Reading a minibinder interface on a Chloroflexota protein

The surface this binder covers is mostly helical, with neighboring loops, and it mixes hydrophobic side chains with charged and polar ones. It belongs to a pyridoxamine 5'-phosphate oxidase N-terminal domain-containing protein from Chloroflexota, and the binder is a helical miniprotein of 73 residues. Nothing here comes from an assay: all structures and binding effects are a model's predictions.

Target sequence: MVASIKQYVEIFRLCPVAHLATADQDAIPHVIPVCCVSDGNAIFSVLDQKPKTVKLTNLKRVKNILCNPKVSLVIDHYDNDWQKLWYLLVMGNASVIETGPTHSKAIDLLHIKYPQYNNMDIDNNPIIEINPTRIVSWGIP

Starting binder sequence: GGIVYTKQDEDNFLEFMNLLRDAVIEPKSETRKAALRNLLSRVDTDILYEYAKAQHGAKLADRLKMLVDRLLN

The predicted pose of the binder on its target:
Amino acid sequence: MVASIKQYVEIFRLCPVAHLATADQDAIPHVIPVCCVSDGNAIFSVLDQKPKTVKLTNLKRVKNILCNPKVSLVIDHYDNDWQKLWYLLVMGNASVIETGPTHSKAIDLLHIKYPQYNNMDIDNNPIIEINPTRIVSWGIP
Amino acid sequence: GGIVYTKQDEDNFLEFMNLLRDAVIEPKSETRKAALRNLLSRVDTDILYEYAKAQHGAKLADRLKMLVDRLLN
């Protein structure tokens, strides 16, 4: 099953943080904040761990994705005026990419969206690629 | 003294970043490349890159130049 996020590209352009949910093979969930971008077809997040003493492929979200590729990602907007609340929930299949044209594009888009990455050495780091399978939107104007 | 940037300089930079992002997404799109070329022909590109450097650092400015060159040349 494939779902399109093209109509939501502006959300991925404007919103700085998403929350990525992964699970291991026993369905134990993990949820973390991530920086992400989209090209309209997929969602990309780079592994930018802290502290620097841990191998990036040992990160829990990577271990989870390698054994269970099903993920969810949410971007939301909170406002005290509850008529302005919205969220975008994307369910999809994730993989880890380390080289190639898709990796290079994702790295470029991340540098454009997050100037902070230009002061970090991320260009050779793995990228989590999420291919959407289902999208739920609520409140989006 | 230092350089004082106008609101127009900021608006030009934001438009540039949006057009650049769009072109990076679809690098074979002649329409997106043409929009980027049109903006670059209407603005002072030295100011554009110096604004990027002042706000975000030299590494971003250098990457933006590399991306424009790859896309348009």

Each round alters the running best, initially the starting binder, and is compared with it. Substitutions carry forward only when they improve the prediction.

1. Q: Binder His56, in helix 3, rests against target Pro115. What does H56L do? A: Predicted affinity is far lower. Leucine still meets Pro115, so the contacts alone do not explain the drop. A flat ring may fit against proline better than a branched chain does.

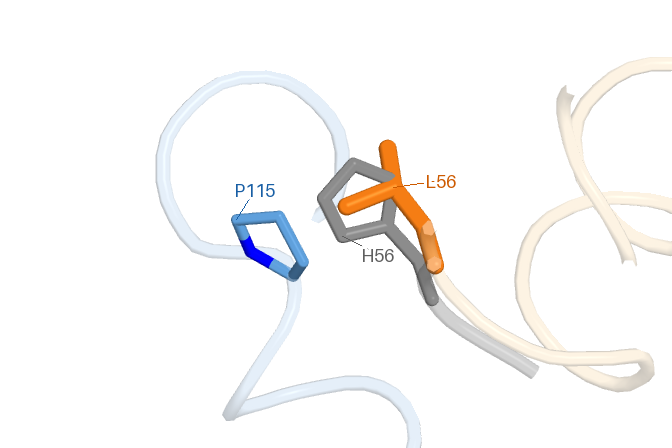
H56L beside target Pro115, with the old side chain in gray, the new one in orange and the target in blue. Here and below, any dashes link polar atoms that lie close in one sampled model; the description keeps to bonds found in a majority of the models.

2. Q: Binder Met17, in helix 1, lies against target Ile112. How does M17K fare? A: It scores about level with the running best and is not kept. Lysine also reaches Ile112, probably because the hydrocarbon part of its side chain can stand in for methionine.

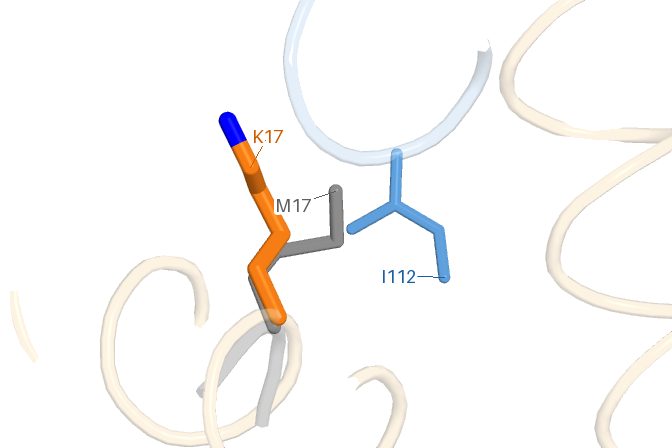
M17K with target Ile112.

3. Q: Binder Arg63, in helix 4, forms salt bridges with target Asp108 and Asp123, and both leans on and hydrogen-bonds to His111. What follows from R63S? A: Predicted affinity decreases sharply. Serine gives up those interactions and only grazes target Asn118, apparently lacking the reach and positive charge that suit this acidic patch.

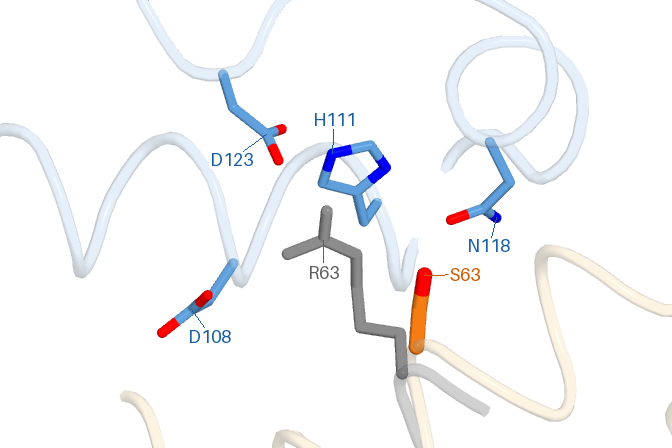
R63S with target Asp108, His111, Asn118 and Asp123.

4. Q: Binder Arg21, in helix 1, lies against the like-charged target Arg13, while binder Arg63 engages the acidic patch. What happens with R21Q and R63E together? A: The pair is computed to be strongly unfavorable. Gln21 contacts target Arg13 and Ile112, and binder Lys59 gains target Asn119. Glu63 still touches target His111 but brings negative charge near Asp108. Trading salt bridges for repulsion is a plausible cause, though neither substitution is tested alone.

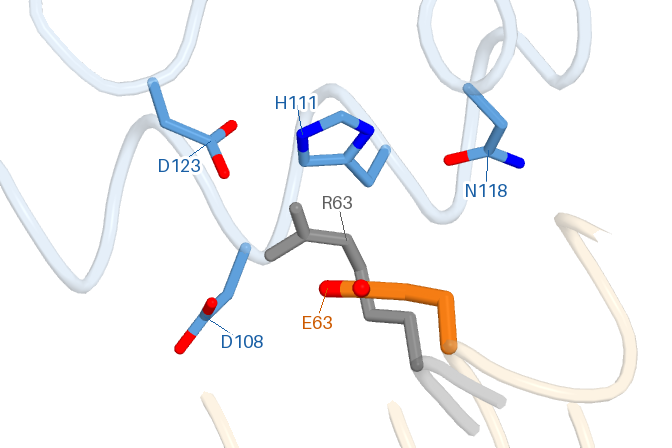
R63E with target Asp108, His111, Asn118 and Asp123.

5. Q: In helix 4, binder Leu67 sits against target Asp108 and Ile112, and binder Arg70 forms a salt bridge with that aspartate. What comes of L67A with R70P? A: This is a far poorer predicted binder. It cannot be placed reliably on the target, so its contacts are unknown. Alanine may remove packing and proline may disturb the helix, but their effects cannot be separated.

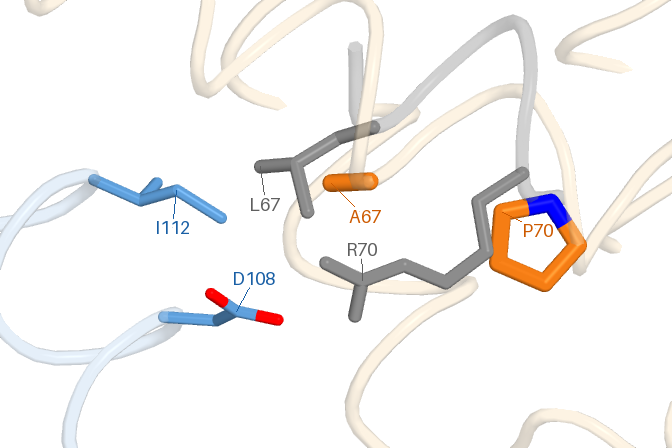
L67A and R70P with target Asp108 and Ile112.

6. Q: Binder Ile25, in helix 1, contacts target Asp39 and Leu109 and has a backbone hydrogen bond to Lys105. Where does I25L land? A: It scores far below the running best. Leucine keeps both packing partners, but the hydrogen bond is absent. Moving the side chain's branch point may change how the helix seats, which would make shape as important here as hydrophobicity.

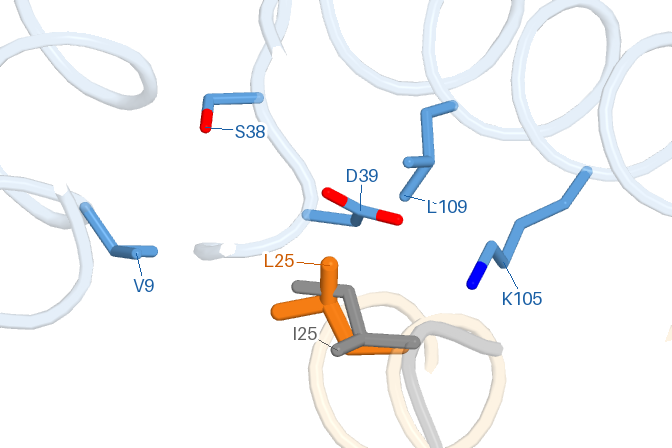
I25L with target Val9, Ser38, Asp39, Lys105 and Leu109.

7. Q: Binder Arg70 pairs with target Asp108. What is the effect of R70K? A: Predicted affinity is essentially unchanged, and arginine stays. Lysine makes the same salt bridge, suggesting that either positive side chain can serve.

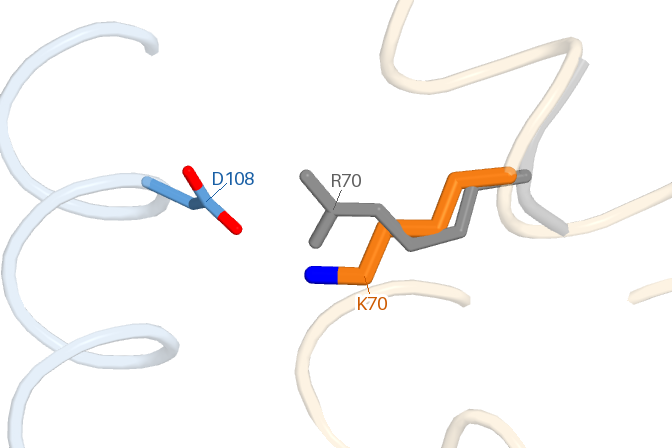
R70K with target Asp108.

8. Q: Binder Arg21 abuts target Arg13, and binder Leu67 covers target Asp108 and Ile112. How do R21E and L67N perform together? A: Predicted affinity is much lower. Glu21 forms a salt bridge with Arg13 and touches Ile112, whereas Asn67 hardly reaches Asp108. Lost hydrophobic packing at position 67 may outweigh the new charge pair, although the combination cannot establish that.

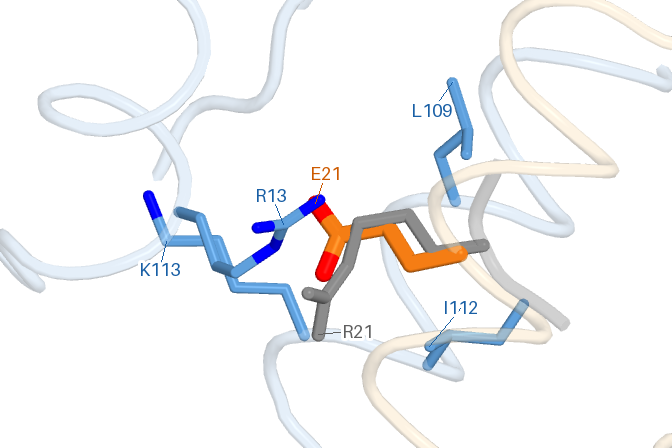
R21E with target Arg13, Leu109, Ile112 and Lys113.

9. Q: With binder Leu67 still against target Asp108 and Ile112, what does L67V do by itself? A: It is computed to be unfavorable. Valine loses Ile112 and merely brushes Asp108. It is hydrophobic, but seems too short to span the gap.

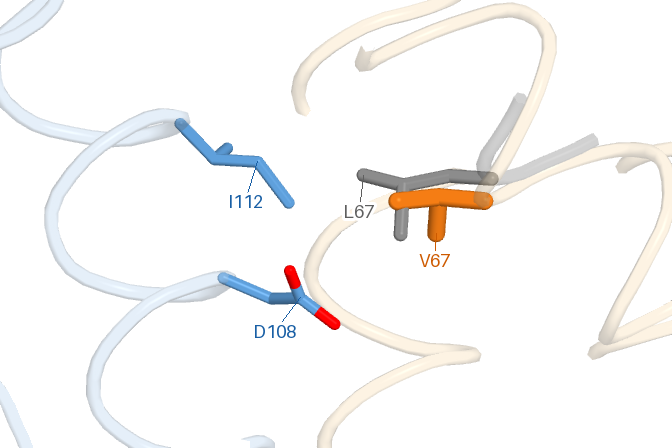
L67V with target Asp108 and Ile112.

10. Q: Binder Leu20, in helix 1, also presses on target Ile112. What about L20M? A: It scores about the same, so leucine remains. Methionine makes only glancing contact with Ile112, and binder Leu67 loses its own contact there. The looser packing does not explain the level result.

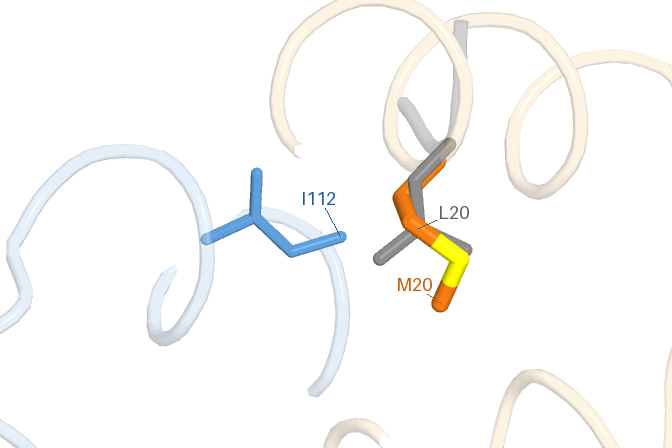
L20M with target Ile112.

11. Q: Binder Arg21 holds its positive charge close to target Arg13. How does R21A compare? A: Predicted affinity increases, and this variant becomes the running best. Alanine settles against target Ile112. The likely benefit is relief from charge repulsion, perhaps helped by that small hydrophobic contact.

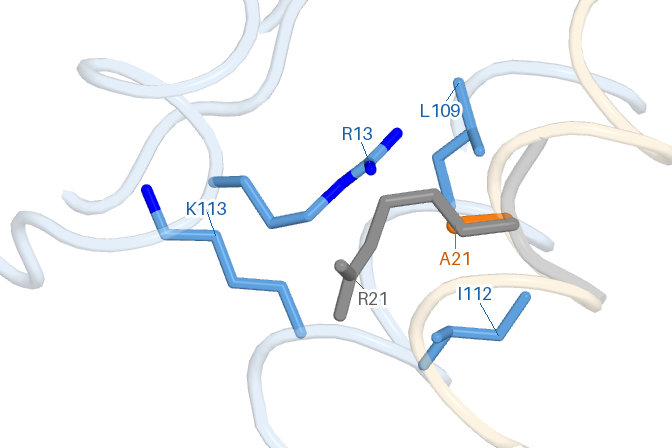
R21A with target Arg13, Leu109, Ile112 and Lys113.

12. Q: In this design, binder Asn18 in helix 1 just skims target Arg13, and binder Leu67 meets target Asp108 and Ile112. What do N18S and L67Y bring? A: The pair is computed to be roughly neutral, and neither is kept. Ser18 also skims Arg13. Tyr67 retains leucine's partners and hydrogen-bonds to Asp108, while binder Val24 gains Ile112. Position 67 seems to accept a larger side chain, but added contacts need not improve a prediction.

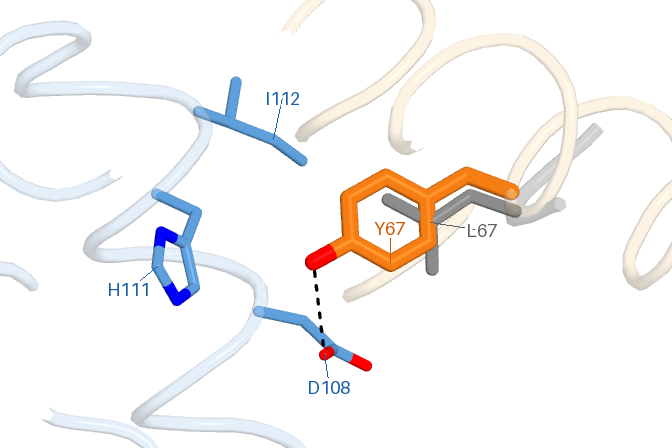
L67Y with target Asp108, His111 and Ile112.

13. Q: Binder Leu60, in helix 4, lies on target Pro115 and Asn118. Binder Arg63 engages target Asp108, His111, Asp123 and now Asn118. What results from L60K with R63P? A: The variant is a poorer predicted binder. Lys60 only grazes target Asn118 and Asn119, and Pro63 touches His111 and Asn118 without arginine's polar bonds. Binder Val24, Gly57 and Ala58 gain contacts with target Asp108, Asn119 and Pro115, respectively. These apparently fail to offset the lost interactions and possible helix strain from proline, though neither substitution can be singled out.

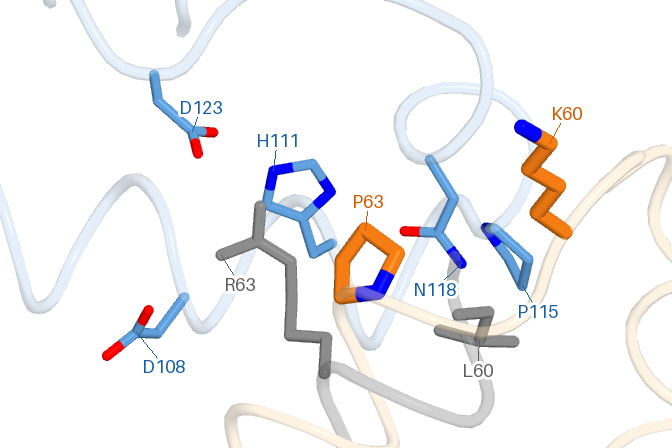
L60K and R63P with target Asp108, His111, Pro115, Asn118 and Asp123.

14. Q: Binder Val24, in helix 1, nestles against target Leu109. What does V24Y change? A: Predicted affinity decreases steeply. Tyrosine contacts target Asp108 and Ile112 instead, and binder Ile25 also loses Leu109. The ring is probably too bulky for valine's place and shifts its neighbor.

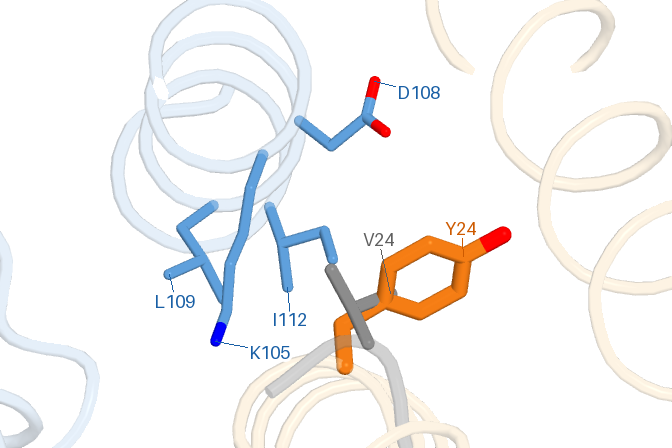
V24Y with target Lys105, Asp108, Leu109 and Ile112.

15. Q: Binder Ile25 rests on target Asp39 and Leu109. How does I25H turn out? A: It scores far below the running best. No dependable bound structure emerges, so there are no contacts to read. Together with I25L, this suggests a need for isoleucine's particular nonpolar shape.

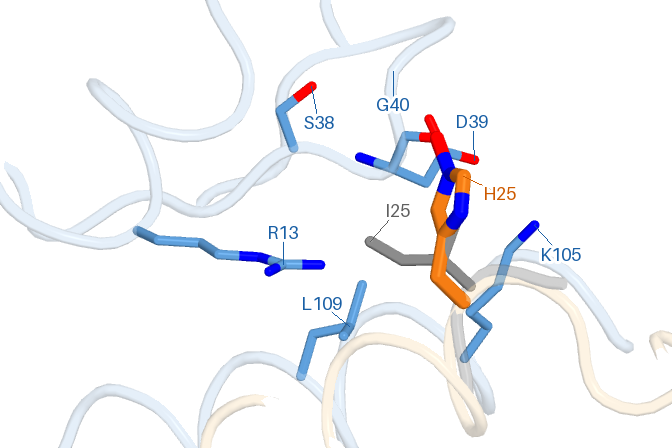
I25H with target Arg13, Ser38, Asp39, Gly40, Lys105 and Leu109.

16. Q: Binder Leu60 touches target Pro115 and Asn118. What happens with L60Y? A: Predicted affinity is higher, and Tyr60 joins Ala21 in the running best. Tyrosine keeps those partners, reaches target Ile112 and hydrogen-bonds to its backbone. Binder Arg63 now also leans on Asn118, while binder Met17 eases off Ile112. The gain plausibly comes from a broad ring whose hydroxyl finds a backbone partner.

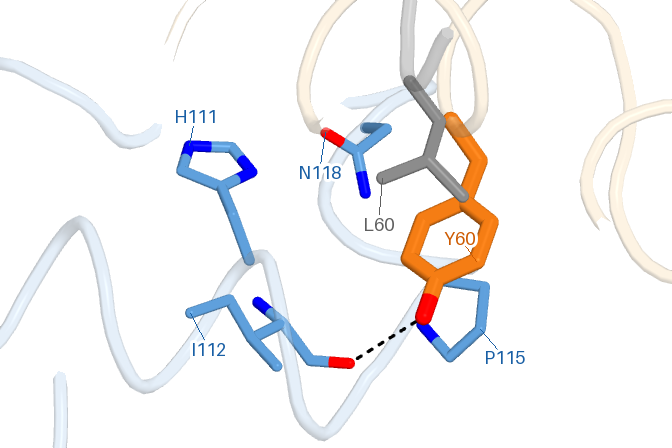
L60Y with target His111, Ile112, Pro115 and Asn118.

17. Q: Binder Met17 now scarcely meets target Ile112, and binder His56 lies on target Pro115. How do M17K and H56F fare together? A: They give a better predicted binder, and both carry forward. Lys17 and binder Leu64 come against Ile112, while Phe56 keeps Pro115. M17K was neutral alone, which points toward phenylalanine's nonpolar ring suiting the proline, but that earlier comparison used a different background.

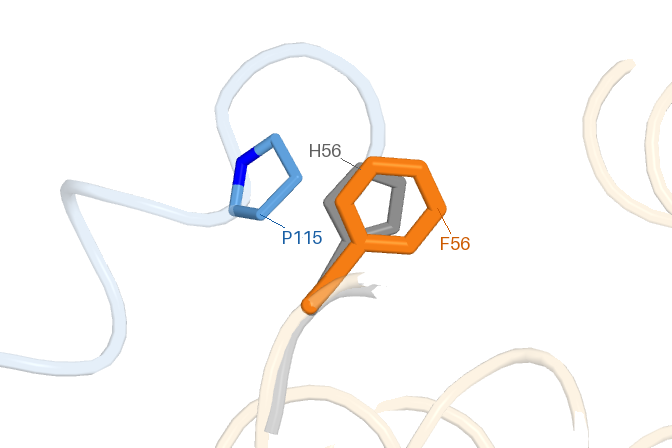
H56F with target Pro115.

18. Q: Binder Phe56 sits against target Pro115. What does F56Y do? A: Predicted affinity holds about steady, and phenylalanine stays. Tyrosine makes the same contact, so the ring probably matters more than the hydroxyl.

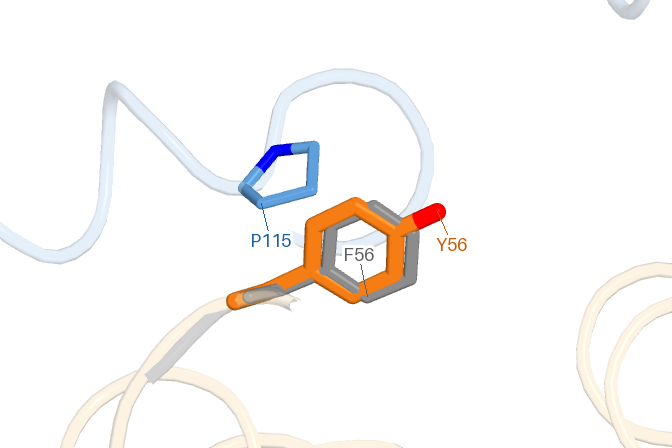
F56Y with target Pro115.

The best design overall carries M17K, R21A, H56F and L60Y. It scores far above the starting binder, and its interface is modelled with confidence.

Final binder sequence: GGIVYTKQDEDNFLEFKNLLADAVIEPKSETRKAALRNLLSRVDTDILYEYAKAQFGAKYADRLKMLVDRLLN

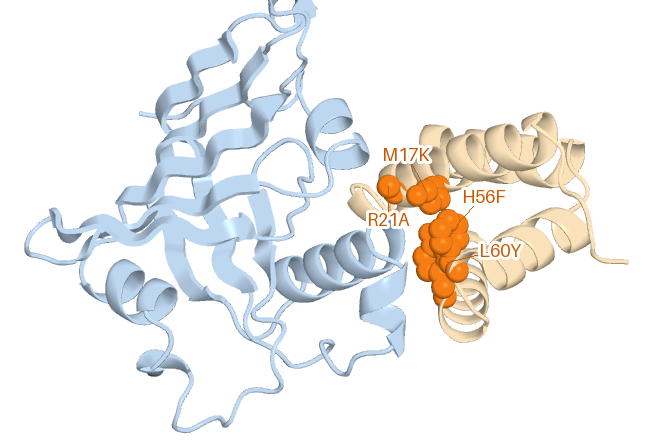
The whole final complex, with the target in pale blue, the binder in pale orange and the side chains that differ from the start as orange spheres.

The predictions favor a binder that surrounds target Ile112 with nonpolar surface, supplied here by Leu20, Tyr60, Leu64, Leu67 and probably the hydrocarbon part of Lys17. Around target Pro115 they favor aromatic rings: phenylalanine or tyrosine at binder position 56, and tyrosine at 60, where it can also bond to the target backbone. Against target Leu109, the preferred binder residues are the compact, beta-branched Val24 and Ile25.

They also favor complementary charge. Binder Arg63 pairs with target Asp123 and hydrogen-bonds to His111 and Asn118 in the final model, while arginine or lysine at binder position 70 can pair with target Asp108. Near target Arg13, a small neutral residue suits binder position 21, and binder Asp22 supplies a salt bridge.

The binder changes to avoid, by these predictions, are shortening Arg63 or Leu67, putting a bulky ring at 24, exchanging Ile25 even for leucine, placing leucine at 56, and leaving arginine at 21. Glutamate at 63 and proline in helix 4 also look risky, though they appear only alongside other substitutions.